# Redesigning a nanobody against BH1408

The nanobody covers a surface of the Halalkalibacterium halodurans protein BH1408 where helices, strands and their connecting loops come together, presenting a mix of aromatic, polar and charged side chains.

Target sequence: MIIREATVQDYEEVARLHTQVHEAHVKERGDIFRSNEPTLNPSFFQAAVQGEKSTVLVFVDEREKIGAYSVIHLVQTPLLPTMQQRKTVYISDLCVDETRRGGGIGRLIFEAIISYGKAHQVDAIELDVYDFNDRAKAFYHSLGMRCQKQTMELPL

Starting nanobody: QVQLVESGGGLVQAGASLRLSCAASGSVTDAKWQQYGWYRQAPGKQRELVAAISVGDDSTNYADSVKGRFTISRDRAKNMVYLQMNSLKPEDTAVYYCNFIYVKGFQSEDSWGQGTQVTVSS

Predicted starting complex, target first:
């Protein structure tokens, strides 16, 4: 079992995991999300794998199957008169195969992301999570993350 | 919500240079990560990344096959993205596409231009 960088050849296994998470979002917020084939944009995956400011990490089990992945980006905020510049790792994806959840795989990938962030001397690790996703929120809180901001919604 | 229009393709001899241009219009709010890129697709092949430039810090990334020959750049004031292609080879013959990719939470989206043909004769 190892964590390694993805290659473009990993797309189909990664896309399978992305679809699991995407369909959970469709189930909870079908007014925002809809099913599609594919759910993971192939151009985005290729850019993330091949970019120097992006990294795709995969967890590979002893059968050489991908059980989890994450897409992370090095982001520097623009210089604005009223804001400090920050260098961050932004996690756009962190998906664990639904049959393998609860086995600590998500924590293993997150520790790799922490190491990546420290190596790049970032100020923070950031991500977005929809409010309905109590399990993800609890997981990230257990890792020491705190809410930075909220997007408020008034349905009409 | 970003529209892209390419220009500058053509037929050239091996060893020549071309400069592709991409005019970008529109915007995306609250994107966490944004990138312009040039992709290419030869007949019978999959579309492949050629070069990319990050919106945040203008850092660049190149396919191995074009490193040292191609340069991606931006003009932020004109909202233009360029691909300078030097020392062109017949293997560079393809339709070249301008692309914009952004991330907003778990969502990623892209926009594509119409493509511009580059043909390099031996």
């Amino acid at each position: 079992m190892i964590i390694r960088e993805a290659t473009v050849q990993d797309y189909e296994e990664v896309a399978r995991l992305h679809t699991q998470v995407h369909e959970a979002h469709v189930k909870e917020r079908g007014d925002i999300f809809r099913s599609n084939e594919p759910t993971l944009n192939p151009s985005f995956f290729q850019a993330a794998v091949q970019g120097e400011k992006s990294t795709v990490l995969v967890f590979v089990d002893e059968r050489e199957k991908i059980g989890a992945y994450s897409v992370i980006h090095l982001v520097q905020t623009p210089l604005l008169p009223t804001m400090q510049q920050r260098k961050t790792v932004y996690i756009s994806d962190l998906c664990v195969d639904e049959t393998r959840r609860g086995g600590g795989i998500g924590r293993l990938i997150f520790e790799a992301i922490i190491s990546y962030g420290k190596a790049h001397q970032v100020d923070a690790i950031e991500l977005d999570v929809y409010d309905f996703n109590d399990r993800a929120k609890a997981f990230y809180h257990s890792l020491g993350m705190r809410c930075q901001k909220q997007t408020m919604e008034l349905p009409l | 919500q970003v529209q892209l229009v390419e220009s500058g393709g053509g037929l050239v001899q091996a060893g020549a240079s071309l400069r592709l241009s991409c005019a970008a219009s529109g915007s995306v709010t609250d994107a966490k990560w944004q990138q312009y890129g040039w992709y290419r697709q030869a007949p019978g092949k999959q579309r492949e990344l050629v070069a990319a430039i990050s919106v945040g810090d203008d850092s660049t990334n190149y396919a191995d096959s074009v490193k040292g020959r191609f340069t991606i750049s931006r003009d932020r004031a004109k909202n233009m993205v360029y691909l300078q292609m030097n020392s062109l080879k017949p293997e560079d013959t393809a339709v070249y596409y301008c692309n914009f990719i952004y991330v907003k939470g778990f969502q990623s989206e892209d926009s594509w231009g119409q493509g511009t043909q580059v043909t390099v004769s031996s």

Residues are numbered sequentially along each chain, with no antibody scheme. All structures are computed, and each effect comes from comparing predicted interfaces rather than from measurement. Every step modifies the incumbent, meaning the best design so far.

## Step 1: Q107M

For Q107M, the predicted binding verdict is unfavorable. The nanobody's Gln107, in CDR3, rests against target Phe33, whereas the methionine variant cannot be placed reliably on the target. Methionine often suits an aromatic neighbor, so the polar amide may supply something beyond packing. Glutamine stays.

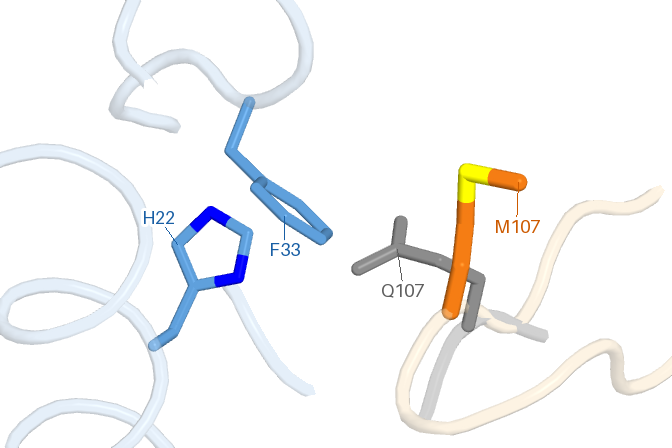
Q107M, with the old side chain in gray, the new one in orange, and target His22 and Phe33 in blue. Only one of the repeated predictions is pictured each time, with dashes for its possible hydrogen bonds; only those that persist from model to model count as bonds in the text.

## Step 2: F106V

When F106V is introduced, the modelled complex is weaker. Phe106 in CDR3 nestles among target His18, Val21, His22, Asp93 and Cys95. Valine gives no convincing docking and is dropped; it is probably too short to span this pocket between helix and strand.

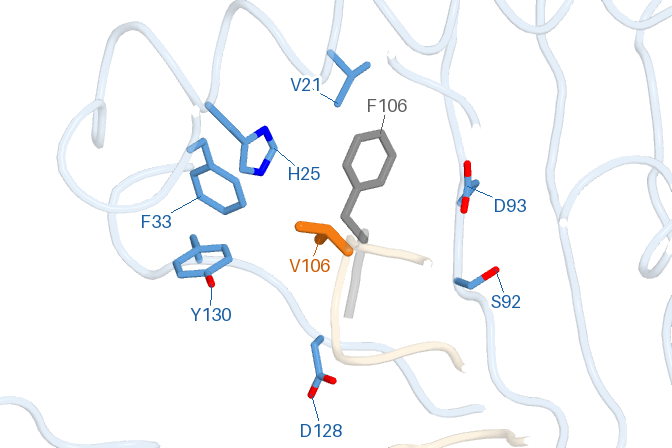
F106V among target residues including Val21, His25, Phe33 and Asp93.

## Step 3: S54Y

With S54Y, the predicted complex seems more tightly bound. The CDR2 serine has no consistent partner, while tyrosine reaches target Lys53, whose long aliphatic stem suits a ring. That reach apparently outweighs a lost contact between nanobody Ile101 and target Ser43, and S54Y is carried forward.

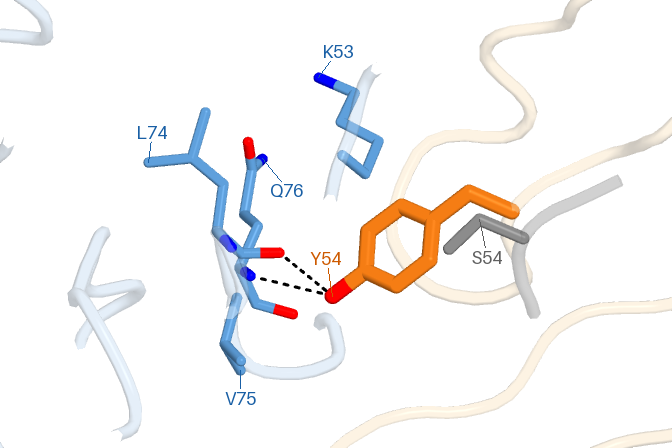
S54Y with target Lys53, Leu74, Val75 and Gln76.

## Step 4: S59T

The predicted affinity of the S59T variant comes out about even with the incumbent's. Ser59 in CDR2 only grazes target Lys53. Threonine, with its extra methyl, sits more fully against it, but to no evident benefit, so serine remains.

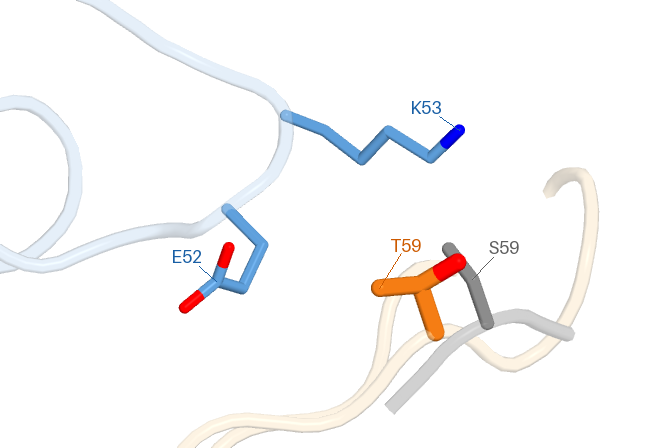
S59T beside target Glu52 and Lys53.

## Step 5: K32F

If K32F is made, binding is expected to be much poorer. Lys32 in CDR1 lies against target Tyr90, close to the like charge of target Lys149. Phenylalanine removes that potential repulsion, yet no dependable complex emerges. A rigid ring may fit badly where a flexible chain lay, and lysine is kept.

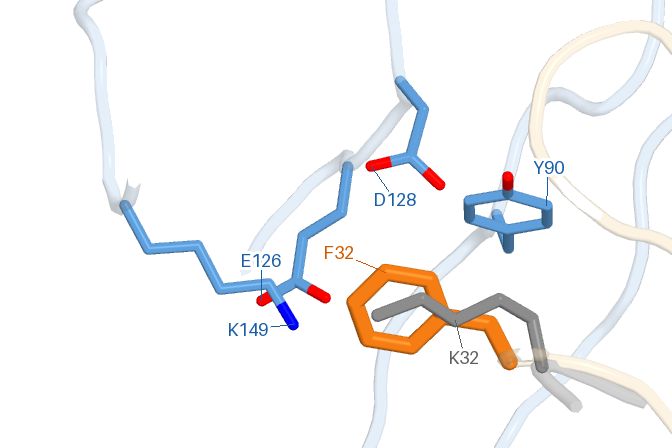
K32F with target Tyr90, Glu126, Asp128 and Lys149.

## Step 6: K32E

For K32E, the computed binding verdict is strongly unfavorable. Glutamate might have paired with target Lys149, but the docking becomes uncertain. Target Asp128 is also nearby, so perhaps this patch prefers a positive partner as well as lysine's packing on target Tyr90. The incumbent stands.

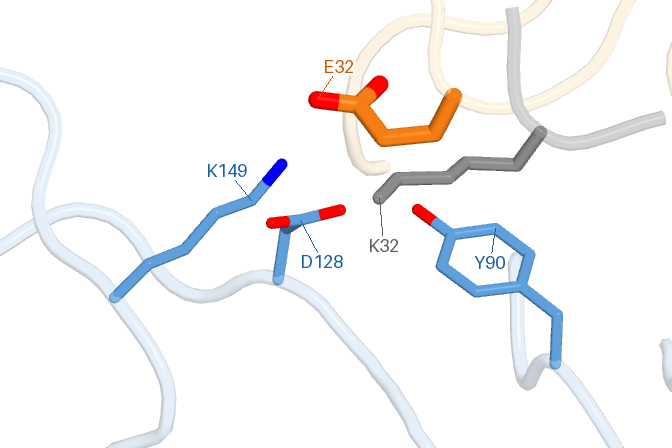
K32E with target Tyr90, Asp128 and Lys149.

## Step 7: Q35W and G105M

When Q35W and G105M are introduced together, the modelled complex is tighter. In CDR1, Trp35 covers target Ala47, which glutamine merely brushed. In CDR3, Met105 keeps glycine's backbone hydrogen bond to target Tyr90 and adds packing against target Asp128, Val129 and Tyr130.

Elsewhere, nanobody Tyr54 gains a hydrogen bond to the target's Glu52 backbone, and the nanobody's Phe106 backbone gains one to target His18, while nanobody Asn61 loses its bond to target Gln50. Both larger side chains plausibly bury more surface, but neither can be credited alone. Both are carried forward.

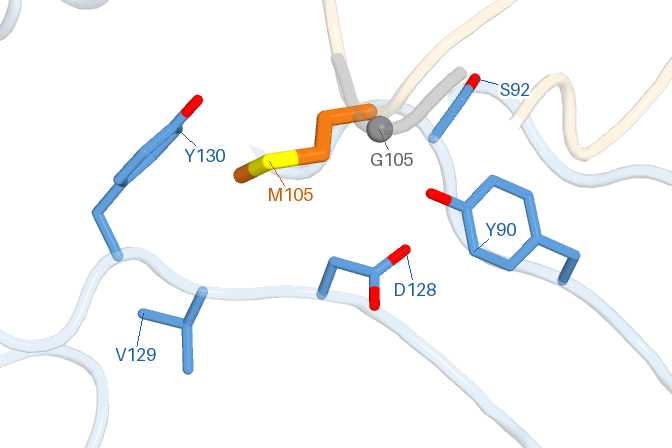
G105M with target Tyr90, Ser92, Asp128, Val129 and Tyr130.

## Step 8: Y54F

With Y54F, the predicted complex seems far more loosely bound. Phenylalanine still leans on target Lys53 but lacks tyrosine's hydrogen bonds to the backbone of target Glu52 and Lys53. CDR3 also loses packing against target His18, Ser43 and Ser92, suggesting that the hydroxyl helps seat the whole nanobody. Tyrosine stays.

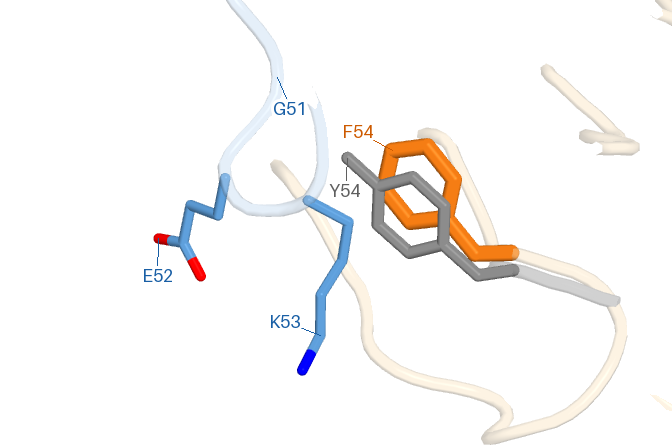
Y54F beside target Gly51, Glu52 and Lys53.

## Step 9: D110N

The computed affinity of the D110N variant comes out far behind the incumbent's. Asp110 in CDR3 hydrogen-bonds to target Asn41 and Ser43. Asparagine is nearly the same shape, yet leaves the binding mode unresolved, which points to a need for the charged carboxylate as an acceptor. Aspartate is retained.

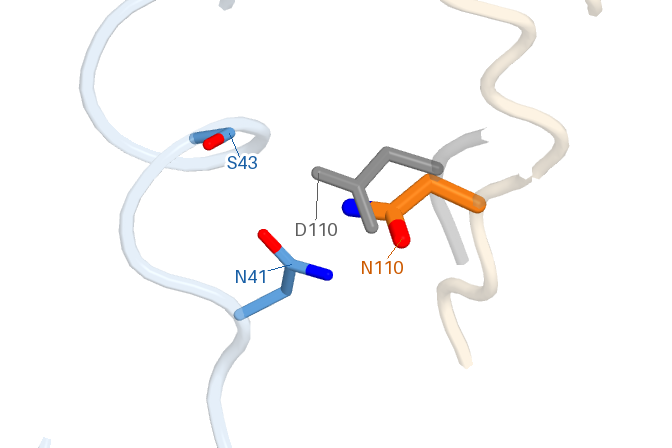
D110N with target Asn41 and Ser43.

## Step 10: Y54D and F106V

If Y54D and F106V are both made, binding is predicted to be much poorer. In the incumbent, Tyr54 holds the target's Glu52–Lys53 loop, and Phe106 meets target His18, Val21, His22, His25 and Phe33. Without these rings there is no trustworthy placement, and the pair is discarded. Valine already did harm in an earlier background, but each substitution's share here is unknown.

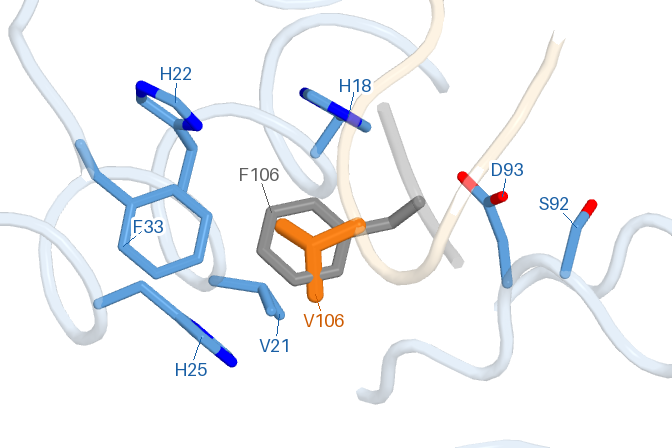
F106V among target residues including His18, Val21, His22, His25 and Phe33.

## Step 11: F106G and D110E

For F106G with D110E, the predicted binding verdict is strongly unfavorable. Glycine removes the side chain that filled the pocket by target His18 and Val21, while glutamate lengthens the one bonded to target Asn41 and Ser43. Either could explain why no clear docking results, and neither is kept.

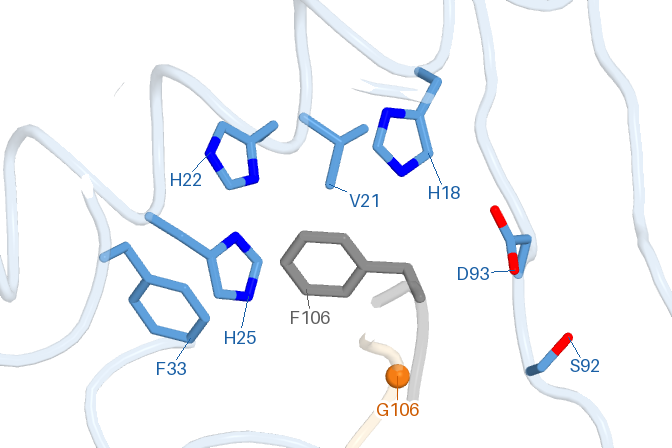
F106G among target residues including His18, Val21, Phe33 and Ser92.

## Step 12: Y54D

When Y54D is introduced alone, the modelled complex is weaker. Aspartate scarcely reaches target Lys53 and loses tyrosine's bonds to the loop backbone, presumably because it is short and cannot donate a hydrogen bond. Nanobody Trp35 picks up target Gly51, though the contacts do not clearly explain why aspartate costs less than phenylalanine. Tyrosine remains.

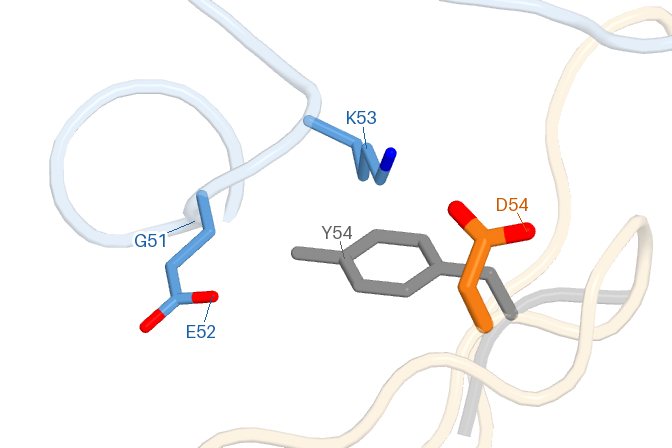
Y54D beside target Gly51, Glu52 and Lys53.

## Step 13: E109G

With E109G, the predicted complex seems more tightly bound. This CDR3 position only skims target Asn41 before and after, so the contacts do not account for the gain. Glycine may relax the loop or remove an unhelpful charge. It joins the incumbent.

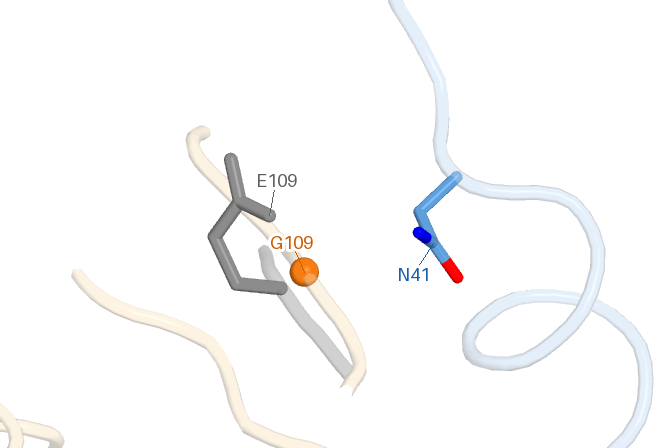
E109G near target Asn41.

## Step 14: V103T

The modelled affinity of the V103T variant comes out roughly level with the incumbent's. Val103 in CDR3 touches target Phe44, His73 and Ser92, and the similarly shaped but more polar threonine keeps only Phe44. A hydrogen bond gained between nanobody Tyr54 and the target's Lys53 backbone may compensate. Valine stays.

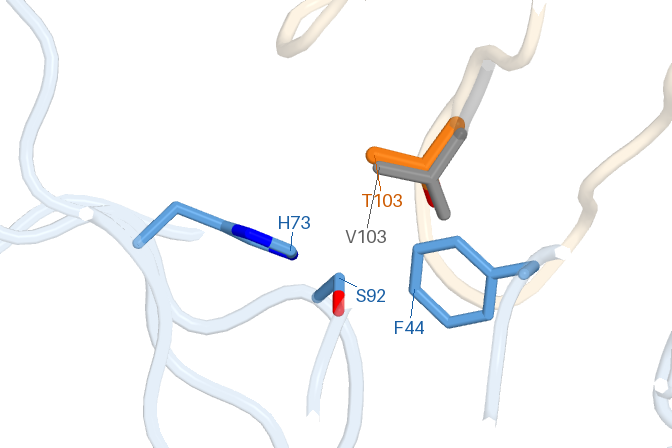
V103T with target Phe44, His73 and Ser92.

## Step 15: D110K

If D110K is made, binding is expected to be far poorer. A long, positive hydrogen-bond donor replaces the short acceptor facing target Asn41 and Ser43, and the nanobody finds no well-defined seat. This again suggests that the site favors aspartate, which is kept.

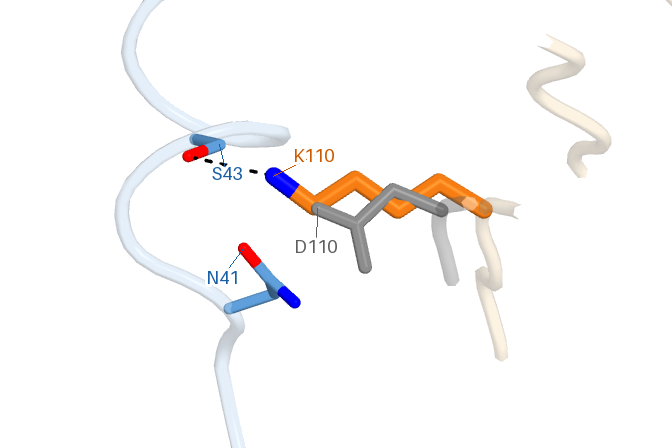
D110K with target Asn41 and Ser43.

## Step 16: Q34E, V103A and F106M

For Q34E, V103A and F106M together, the predicted binding verdict is favorable. Position 34 in CDR1 has no persistent target contact either way. Nanobody Ala103 keeps target Phe44 but gives up His73 and Ser92.

Nanobody Met106 preserves the backbone hydrogen bonds to target His18 and Ser92. Its side chain still meets target His18 and Val21, while trading His22, His25 and Phe33 for Asp93 and Cys95, so a flexible hydrophobic chain can apparently serve in this pocket. Nanobody Met105 loses target Val129, and nanobody Gln107 loses a hydrogen bond to target His22. The gain cannot be assigned to any single substitution, and all three are carried forward.

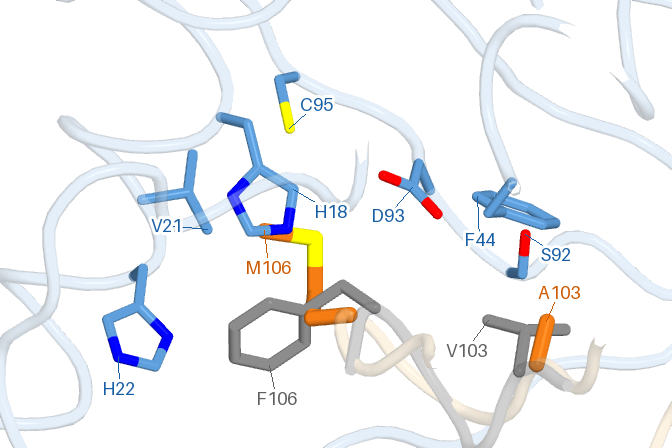
F106M and V103A with target His18, Val21, His22, Phe44, Ser92, Asp93 and Cys95.

## Step 17: D110E

When D110E is introduced alone, the modelled complex is much weaker. Glutamate retains the charge and still hydrogen-bonds to target Asn41 and Ser43, with its packing shifting from Ser43 to Asn41. So small a change hardly explains the loss, though the extra methylene may strain CDR3. Aspartate stays.

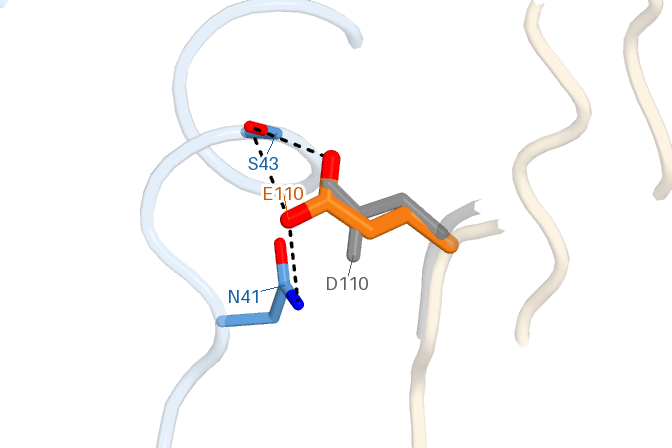
D110E with target Asn41 and Ser43.

## What this target wants from a binder

The best design is the one from step 16, carrying Q34E, Q35W, S54Y, V103A, G105M, F106M and E109G. It is predicted to bind far better than the starting nanobody, and its interface is modelled with confidence.

Final nanobody: QVQLVESGGGLVQAGASLRLSCAASGSVTDAKWEWYGWYRQAPGKQRELVAAIYVGDDSTNYADSVKGRFTISRDRAKNMVYLQMNSLKPEDTAVYYCNFIYAKMMQSGDSWGQGTQVTVSS

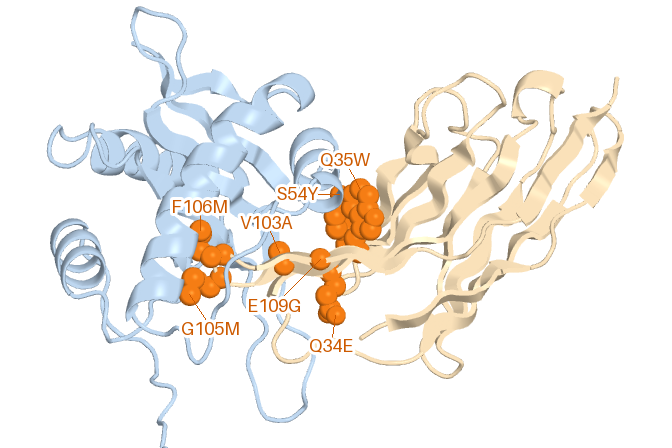
The whole final complex, with the target in pale blue, the nanobody in pale orange and the substituted side chains as orange spheres.

In CDR3, the predictions favor aspartate at 110, facing target Asn41 and Ser43, and a sizeable hydrophobic residue at 106, methionine or phenylalanine, against target His18 and Val21. In CDR2 they favor tyrosine at 54, which offers both a ring and a hydroxyl to the target's Glu52–Lys53 loop. They also favor keeping nanobody Lys32 by target Tyr90 and nanobody Gln107 by target Phe33.

The nanobody's Trp35 and Met105 are favored as a pair, and glycine is preferred to glutamate at 109, while positions 59 and 103 tolerate modest changes. Nanobody Trp33, against target Phe44 and His73, and nanobody Asp57, salt-bridged to target Lys53, also belong to the interface but remain untested.

The predictions argue against neutralizing, reversing or lengthening the nanobody's Asp110, shrinking residue 106 to valine, stripping Tyr54 of its hydroxyl or its reach, and exchanging Lys32 for phenylalanine or glutamate just because a like charge sits nearby.